The surface this binder covers is mostly helical, formed by two stretches that lie far apart in the target's sequence. It mixes nonpolar side chains with several acidic ones and an arginine. The target is a transcription regulator TrmB N-terminal domain-containing protein from Lachnospiraceae, and the binder is a nanobody.

Target: MEDKIKNQIDIINNKIKELNSLYHIAANRSGISDGEIGIWSVLLRPKEEYSQQDLSELLSLPKQTVNSIISGLTKKGFVYLKHVSGTRNRKVICLTEEGLKYGTNHVKWIFDAEESVLEQTDLK

Starting nanobody: DVQLQESGGGSVQAGGSLTLSCTASGLTGSPDLMGWYRQAPGKERELIATISRSGNPNYKDSVQGRFIITRDNTGDNTKSTVTLQMNRLKPEDTAVYYCNTLDFRKGEDTWGQGTRVTVSS

Backbone model:
Amino acid sequence: MEDKIKNQIDIINNKIKELNSLYHIAANRSGISDGEIGIWSVLLRPKEEYSQQDLSELLSLPKQTVNSIISGLTKKGFVYLKHVSGTRNRKVICLTEEGLKYGTNHVKWIFDAEESVLEQTDLK
Amino acid sequence: DVQLQESGGGSVQAGGSLTLSCTASGLTGSPDLMGWYRQAPGKERELIATISRSGNPNYKDSVQGRFIITRDNTGDNTKSTVTLQMNRLKPEDTAVYYCNTLDFRKGEDTWGQGTRVTVSS
Repeated sequence: MEDKIKNQIDIINNKIKELNSLYHIAANRSGISDGEIGIWSVLLRPKEEYSQQDLSELLSLPKQTVNSIISGLTKKGFVYLKHVSGTRNRKVICLTEEGLKYGTNHVKWIFDAEESVLEQTDLK
Repeated sequence: DVQLQESGGGSVQAGGSLTLSCTASGLTGSPDLMGWYRQAPGKERELIATISRSGNPNYKDSVQGRFIITRDNTGDNTKSTVTLQMNRLKPEDTAVYYCNTLDFRKGEDTWGQGTRVTVSS
């Protein structure tokens, strides 16, 4: 029992090292940070409409960090904020056509790579 | 050092087929991810397809169902070959196609020189 837990910890630590190498390559290739990668993972595969607060909670990122990233993406023309009908203060983040194109061409490979890292993970 | 050799580019009429091949050599282990990108004149390079070490493929929506990526890691771990079978080609598929490999254990991100594909209407 204890040896199984120690083996699982070793597997997880090795996968973390592989993911860190992936994120280093992503930074070298395009300057994209871990936080921005996380935000793109939600925006490229939306299950619902997300506010900045929703992203902060979902990704465990500080609200100031999410705000900074979303402001940068807005300035680049990749996202815009849409007011939610029937509310006064809720705004959700939407991809523009350029944002979808950028994410598909420059970020999606990172998610394909993450899948490759995790394909053989067995955490029983 | 990892080296990539692409082949199979050329000219074809719309509706035709081509198969691109890329051999990665000088490997010290099977790459985590191999893929194909393309760049049309005046446009940015775009991701077309990837394939994991386990053979799990992912495709850009506009090529889904027309393009097939496959990967062969047979032999020793010093070579890997990835292919892109392109069917029902359209003039908008005209581009230079680039092979890419990623190896996370070594932090390697390697690109080929590209192979030109021209599709005539």

All structures and binding effects here are computed, not measured. Residues are numbered sequentially along each chain, without an antibody scheme.

At the start, the nanobody's CDR1 places L33 against target D112 and A113, while CDR2 hydrogen-bonds to target D112, E119 and Q120. In CDR3, F104 sits among target E18, L22, A113 and V117, and D109 forms a salt bridge with target R29. Each step edits the parent, meaning the best nanobody so far.

Step 1 combines L33V in CDR1 with S52N and Y59F in CDR2, and is predicted to impair binding severely. In the parent, L33 rests on target D112 and A113, S52 hydrogen-bonds to target E119, and Y59 grazes target K108. The variant cannot be placed reliably. Shorter valine or longer asparagine may spoil the fit, but no edit is isolated.

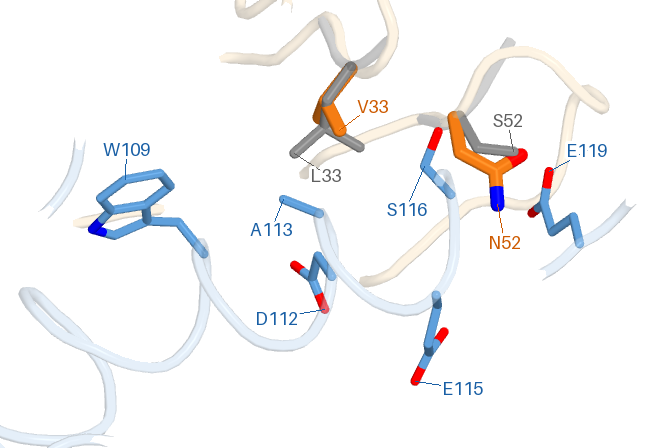
L33V and S52N laid onto the parent's pose near target D112, A113, S116 and E119, with old side chains gray, new ones orange and target residues blue. Only one of the repeated predictions is pictured each time, with dashes for its possible hydrogen bonds; some don't hold up in repeat predictions, and the text doesn't count them.

Step 2, P31S in CDR1, is predicted to improve binding. Proline has no steady contact, whereas serine hydrogen-bonds to target E18. Binder D32 also no longer sits close to that like charge, and binder L33 gains contact with target S116, although binder L47 loses target K108. Offering the glutamate a hydroxyl while easing repulsion plausibly explains the gain. P31S is carried forward.

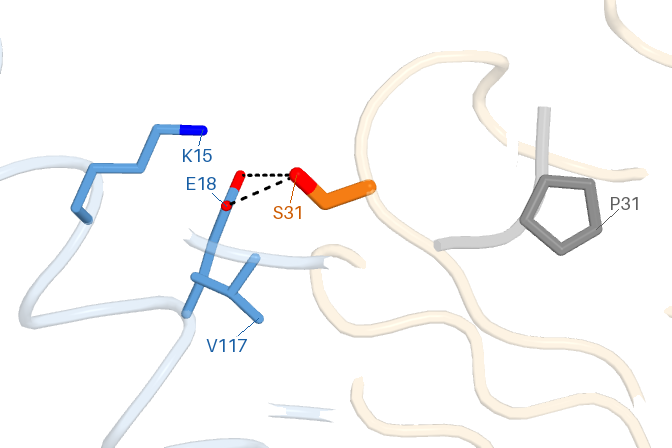
P31S near target K15, E18 and V117, with the old binder laid onto the new pose.

Step 3 makes N58T in CDR2 with G107K and D109S in CDR3, for a large predicted loss. The parent's N58 touches target D112 and hydrogen-bonds to E115, while its G107 skims target S21 and I25. No dependable pose emerges. Serine cannot keep binder D109's salt bridge to target R29, which is one possible cause.

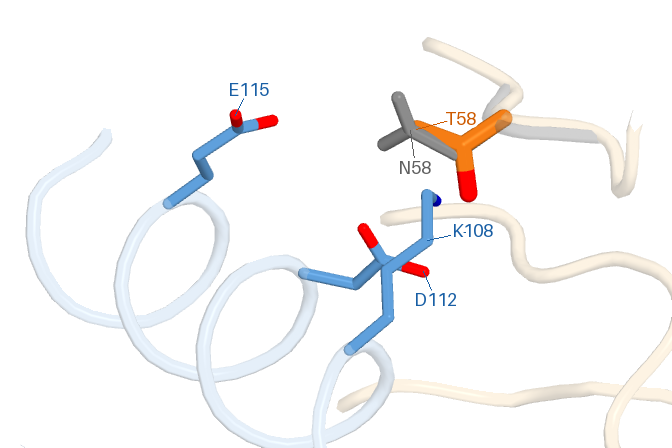
N58T laid onto the parent's pose beside target K108, D112 and E115.

Step 4, L33F, leaves predicted affinity about the same. The ring covers target D112, A113 and S116 as leucine does, while hydrogen bonds to target H106, D112 and E115 disappear elsewhere. There seems to be room for a larger nonpolar group, without a net benefit here. The parent stays.

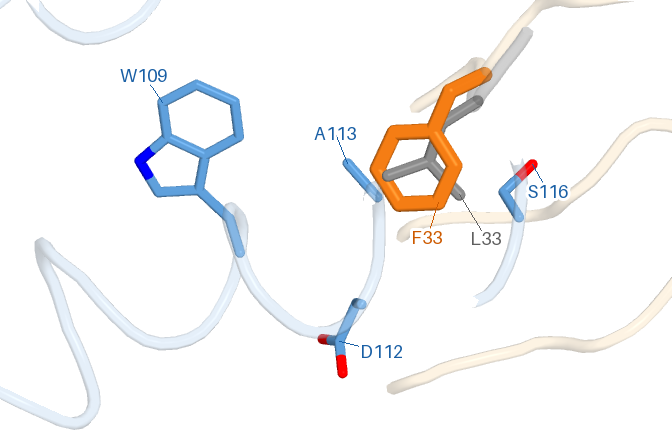
L33F beside target W109, D112, A113 and S116.

With L33N, F104I and D109W in step 5, predicted affinity is far lower. No trustworthy complex remains to inspect, but the old contacts suggest reasons. Binder position 33 turns polar beside target A113, position 104 loses the ring lying against target L22 and V117, and position 109 loses the charge paired with target R29. Their shares cannot be separated.

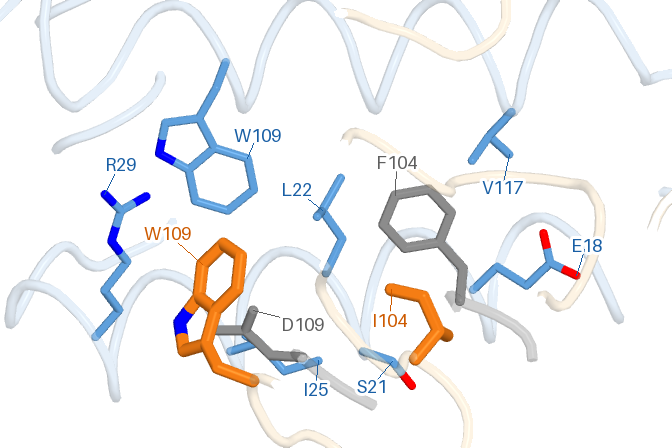
F104I and D109W with target E18, L22, I25, R29 and V117.

Step 6, R53S in CDR2, makes no appreciable difference to predicted binding. Both arginine and serine only brush target S116 and E119, which fits the outcome, though binder N58 loses its hydrogen bond to target E115. The parent is unchanged.

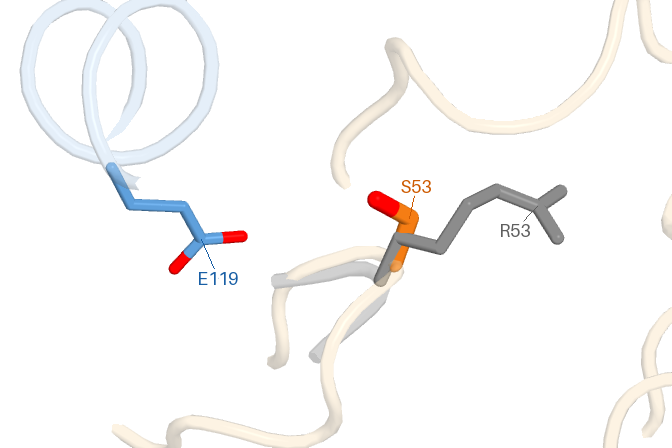
R53S near target E119.

Step 7 makes the neighbouring edit S54T, and predicted affinity holds level. Threonine keeps the hydrogen bond to target E119 and adds packing against E119 and Q120, while binder S52 loses contact with target S116. These changes may offset each other, and the edit is not kept.

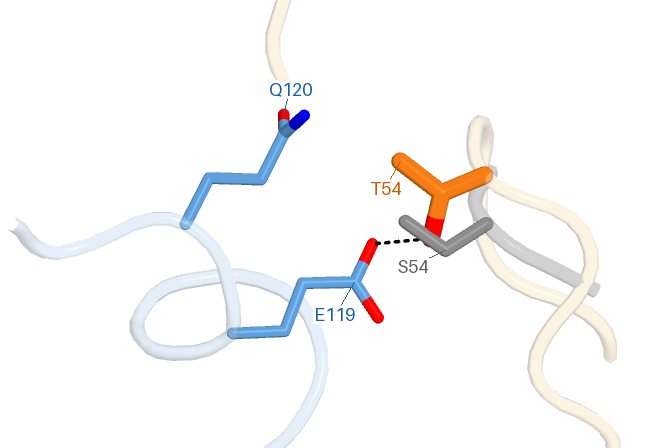
S54T beside target E119 and Q120.

Step 8, S54I, is predicted to impair binding. Isoleucine lies against target E119 and Q120 as threonine does, but has no hydroxyl to donate to the glutamate. The comparison suggests that this hydrogen bond matters, although the loss of bonds from binder T50 and N100 to target D112 and R29, respectively, may contribute.

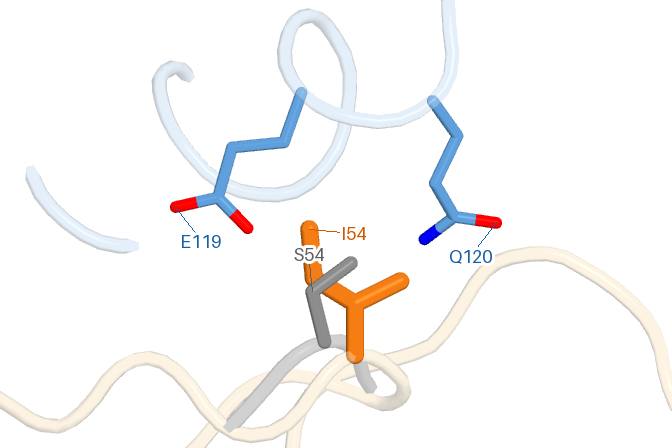
S54I beside target E119 and Q120.

Step 9 brings together R53F, Y59K and D109Y, and the variant is predicted to bind much more weakly. Its placement is uncertain. Binder R53 and Y59 hardly reach the target in the parent, whereas D109 meets target I25 and pairs with R29. The missing salt bridge is therefore a likely suspect, though it is not tested alone.

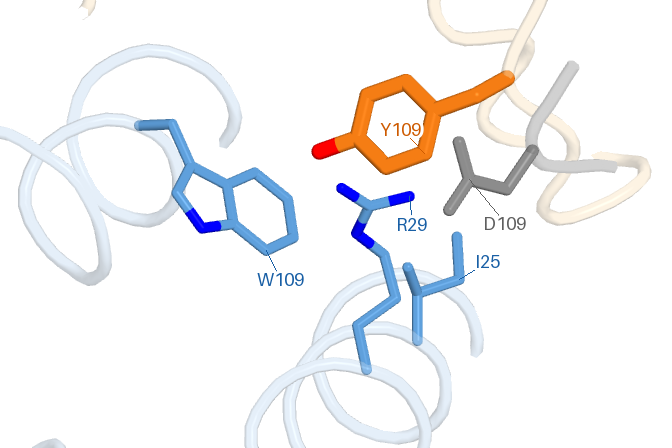
D109Y with target I25, R29 and W109.

Step 10 edits all three CDRs with L33F, S52T and L102I, and predicted affinity is higher. F33 retains target D112, A113 and S116, and I102 retains target I25 and W109. T52 keeps serine's contacts and adds packing against target E119, while hydrogen bonds from binder T50 and N58 are lost. Since L33F alone is neutral, the gain may come from the other edits or from their combined fit. All three enter the parent.

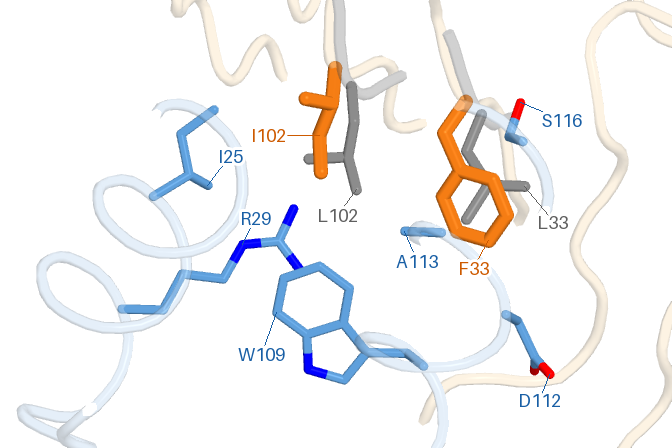
L33F and L102I with target I25, W109, D112, A113 and S116.

Step 11, D32N in CDR1, gives a predicted loss. Either residue hydrogen-bonds to target S116 through the backbone. Removing a negative charge near an acidic surface might seem helpful, and the contacts do not explain the result.

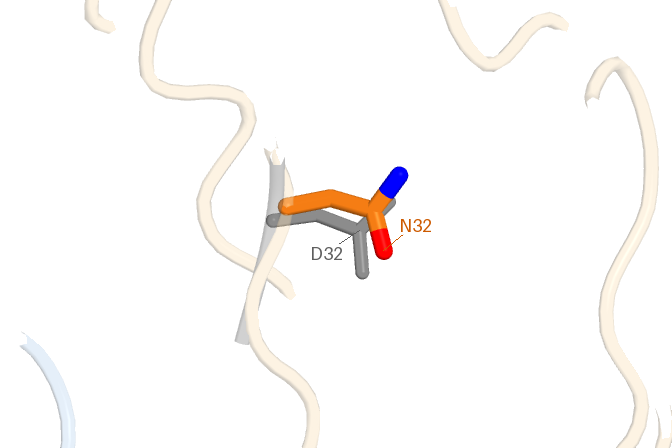
D32N, with no target residue close enough to be drawn.

Step 12 combines D32S, F33Y and R53L, and is predicted to weaken binding. S32 keeps the backbone bond to target S116, Y33 covers the same residues as phenylalanine, and L53 gains a backbone bond to target E119. Binder R105, however, loses its packing against target E18. Replacing D32 may contribute, as in step 11, but the cause is unresolved.

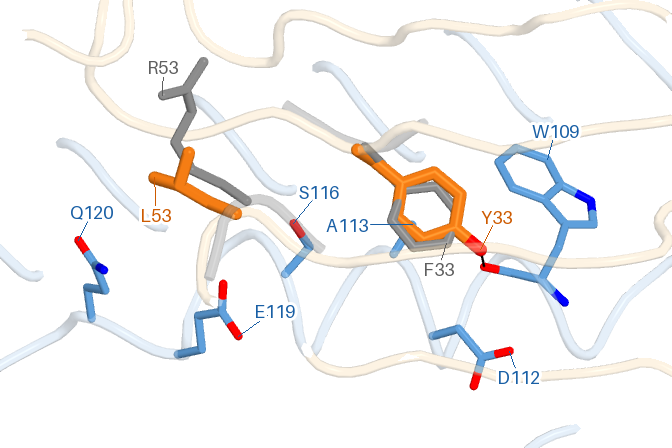
F33Y and R53L near target D112, A113, S116 and E119.

Step 13 applies R53S to the current parent, which is then predicted to bind more tightly. Where arginine makes only glancing contact, S53 forms backbone hydrogen bonds with target S116 and E119 and a further hydrogen bond to E119. Binder F104 also gains contact with target S116. The same edit is neutral in step 6, so the step 10 edits, perhaps the adjacent S52T, may position the loop to use it. R53S is carried forward.

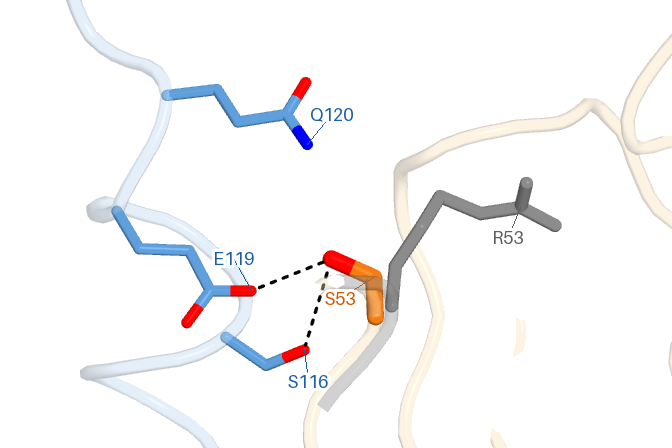
R53S with target S116, E119 and Q120.

Step 14 makes S30R and S31Y in CDR1 with T50I in CDR2, and predicted affinity falls steeply. The parent's S30 and T50 lightly touch target Q120 and D112, respectively, while its S31 hydrogen-bonds to target E18. Each replacement is bulkier, so crowding or loss of that bond could be responsible, but there is no reliable pose to check.

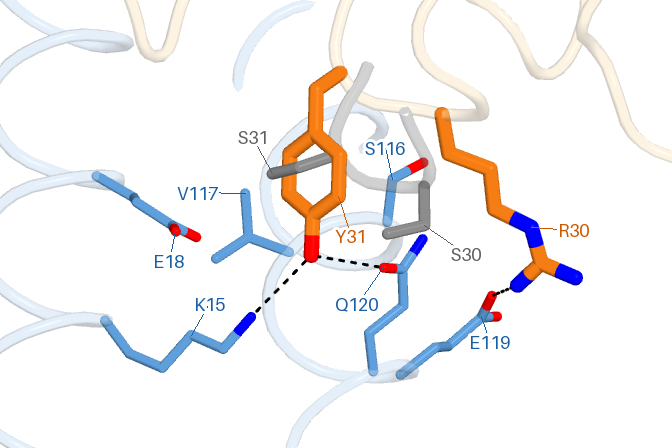
S31Y and S30R near target K15, E18, V117 and Q120.

Step 15, T52Y, produces a large predicted loss. Threonine nestles against target E115, S116 and E119 and hydrogen-bonds to E119, whereas the tyrosine variant has no convincing bound arrangement. Serine and threonine both fit here, so the ring is probably too large despite its hydroxyl.

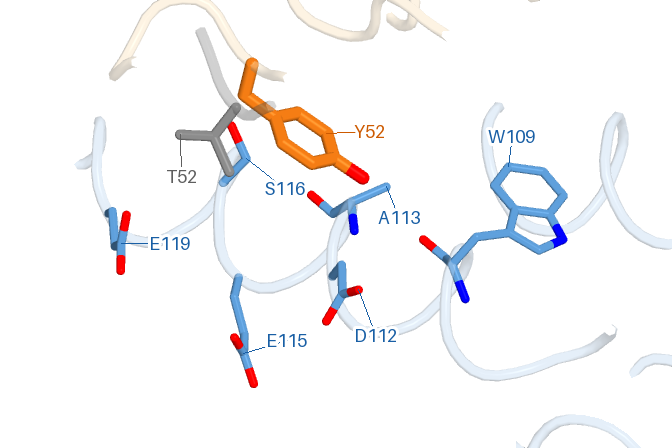
T52Y with target D112, E115, S116 and E119.

The best design comes from step 13. It carries P31S, L33F, S52T, R53S and L102I, and is predicted to bind far more tightly than the starting nanobody.

Final nanobody: DVQLQESGGGSVQAGGSLTLSCTASGLTGSSDFMGWYRQAPGKERELIATITSSGNPNYKDSVQGRFIITRDNTGDNTKSTVTLQMNRLKPEDTAVYYCNTIDFRKGEDTWGQGTRVTVSS

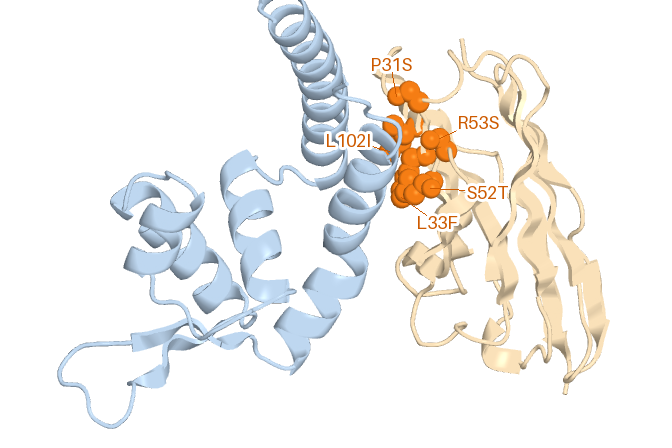
The final complex, with the target pale blue, the binder pale orange and side chains that differ from the start as orange spheres.

The predictions favor small hydroxyl side chains facing this target's glutamates: binder S31 at target E18, and binder T52, S53 and either serine or threonine at 54 around target E119. They favor nonpolar packing from binder F33 over target A113, I102 against target I25 and W109, and F104 against target L22 and V117. They also favor keeping binder D32, for unclear reasons, and D109, which joins binder Y37, N100 and W111 around target R29. The case for I102, F104 and D109 rests on contacts and combined edits only. The changes to avoid are a bulky ring at binder position 52, a side chain without a hydroxyl at 54 and, less certainly, loss of the negative charge at 109.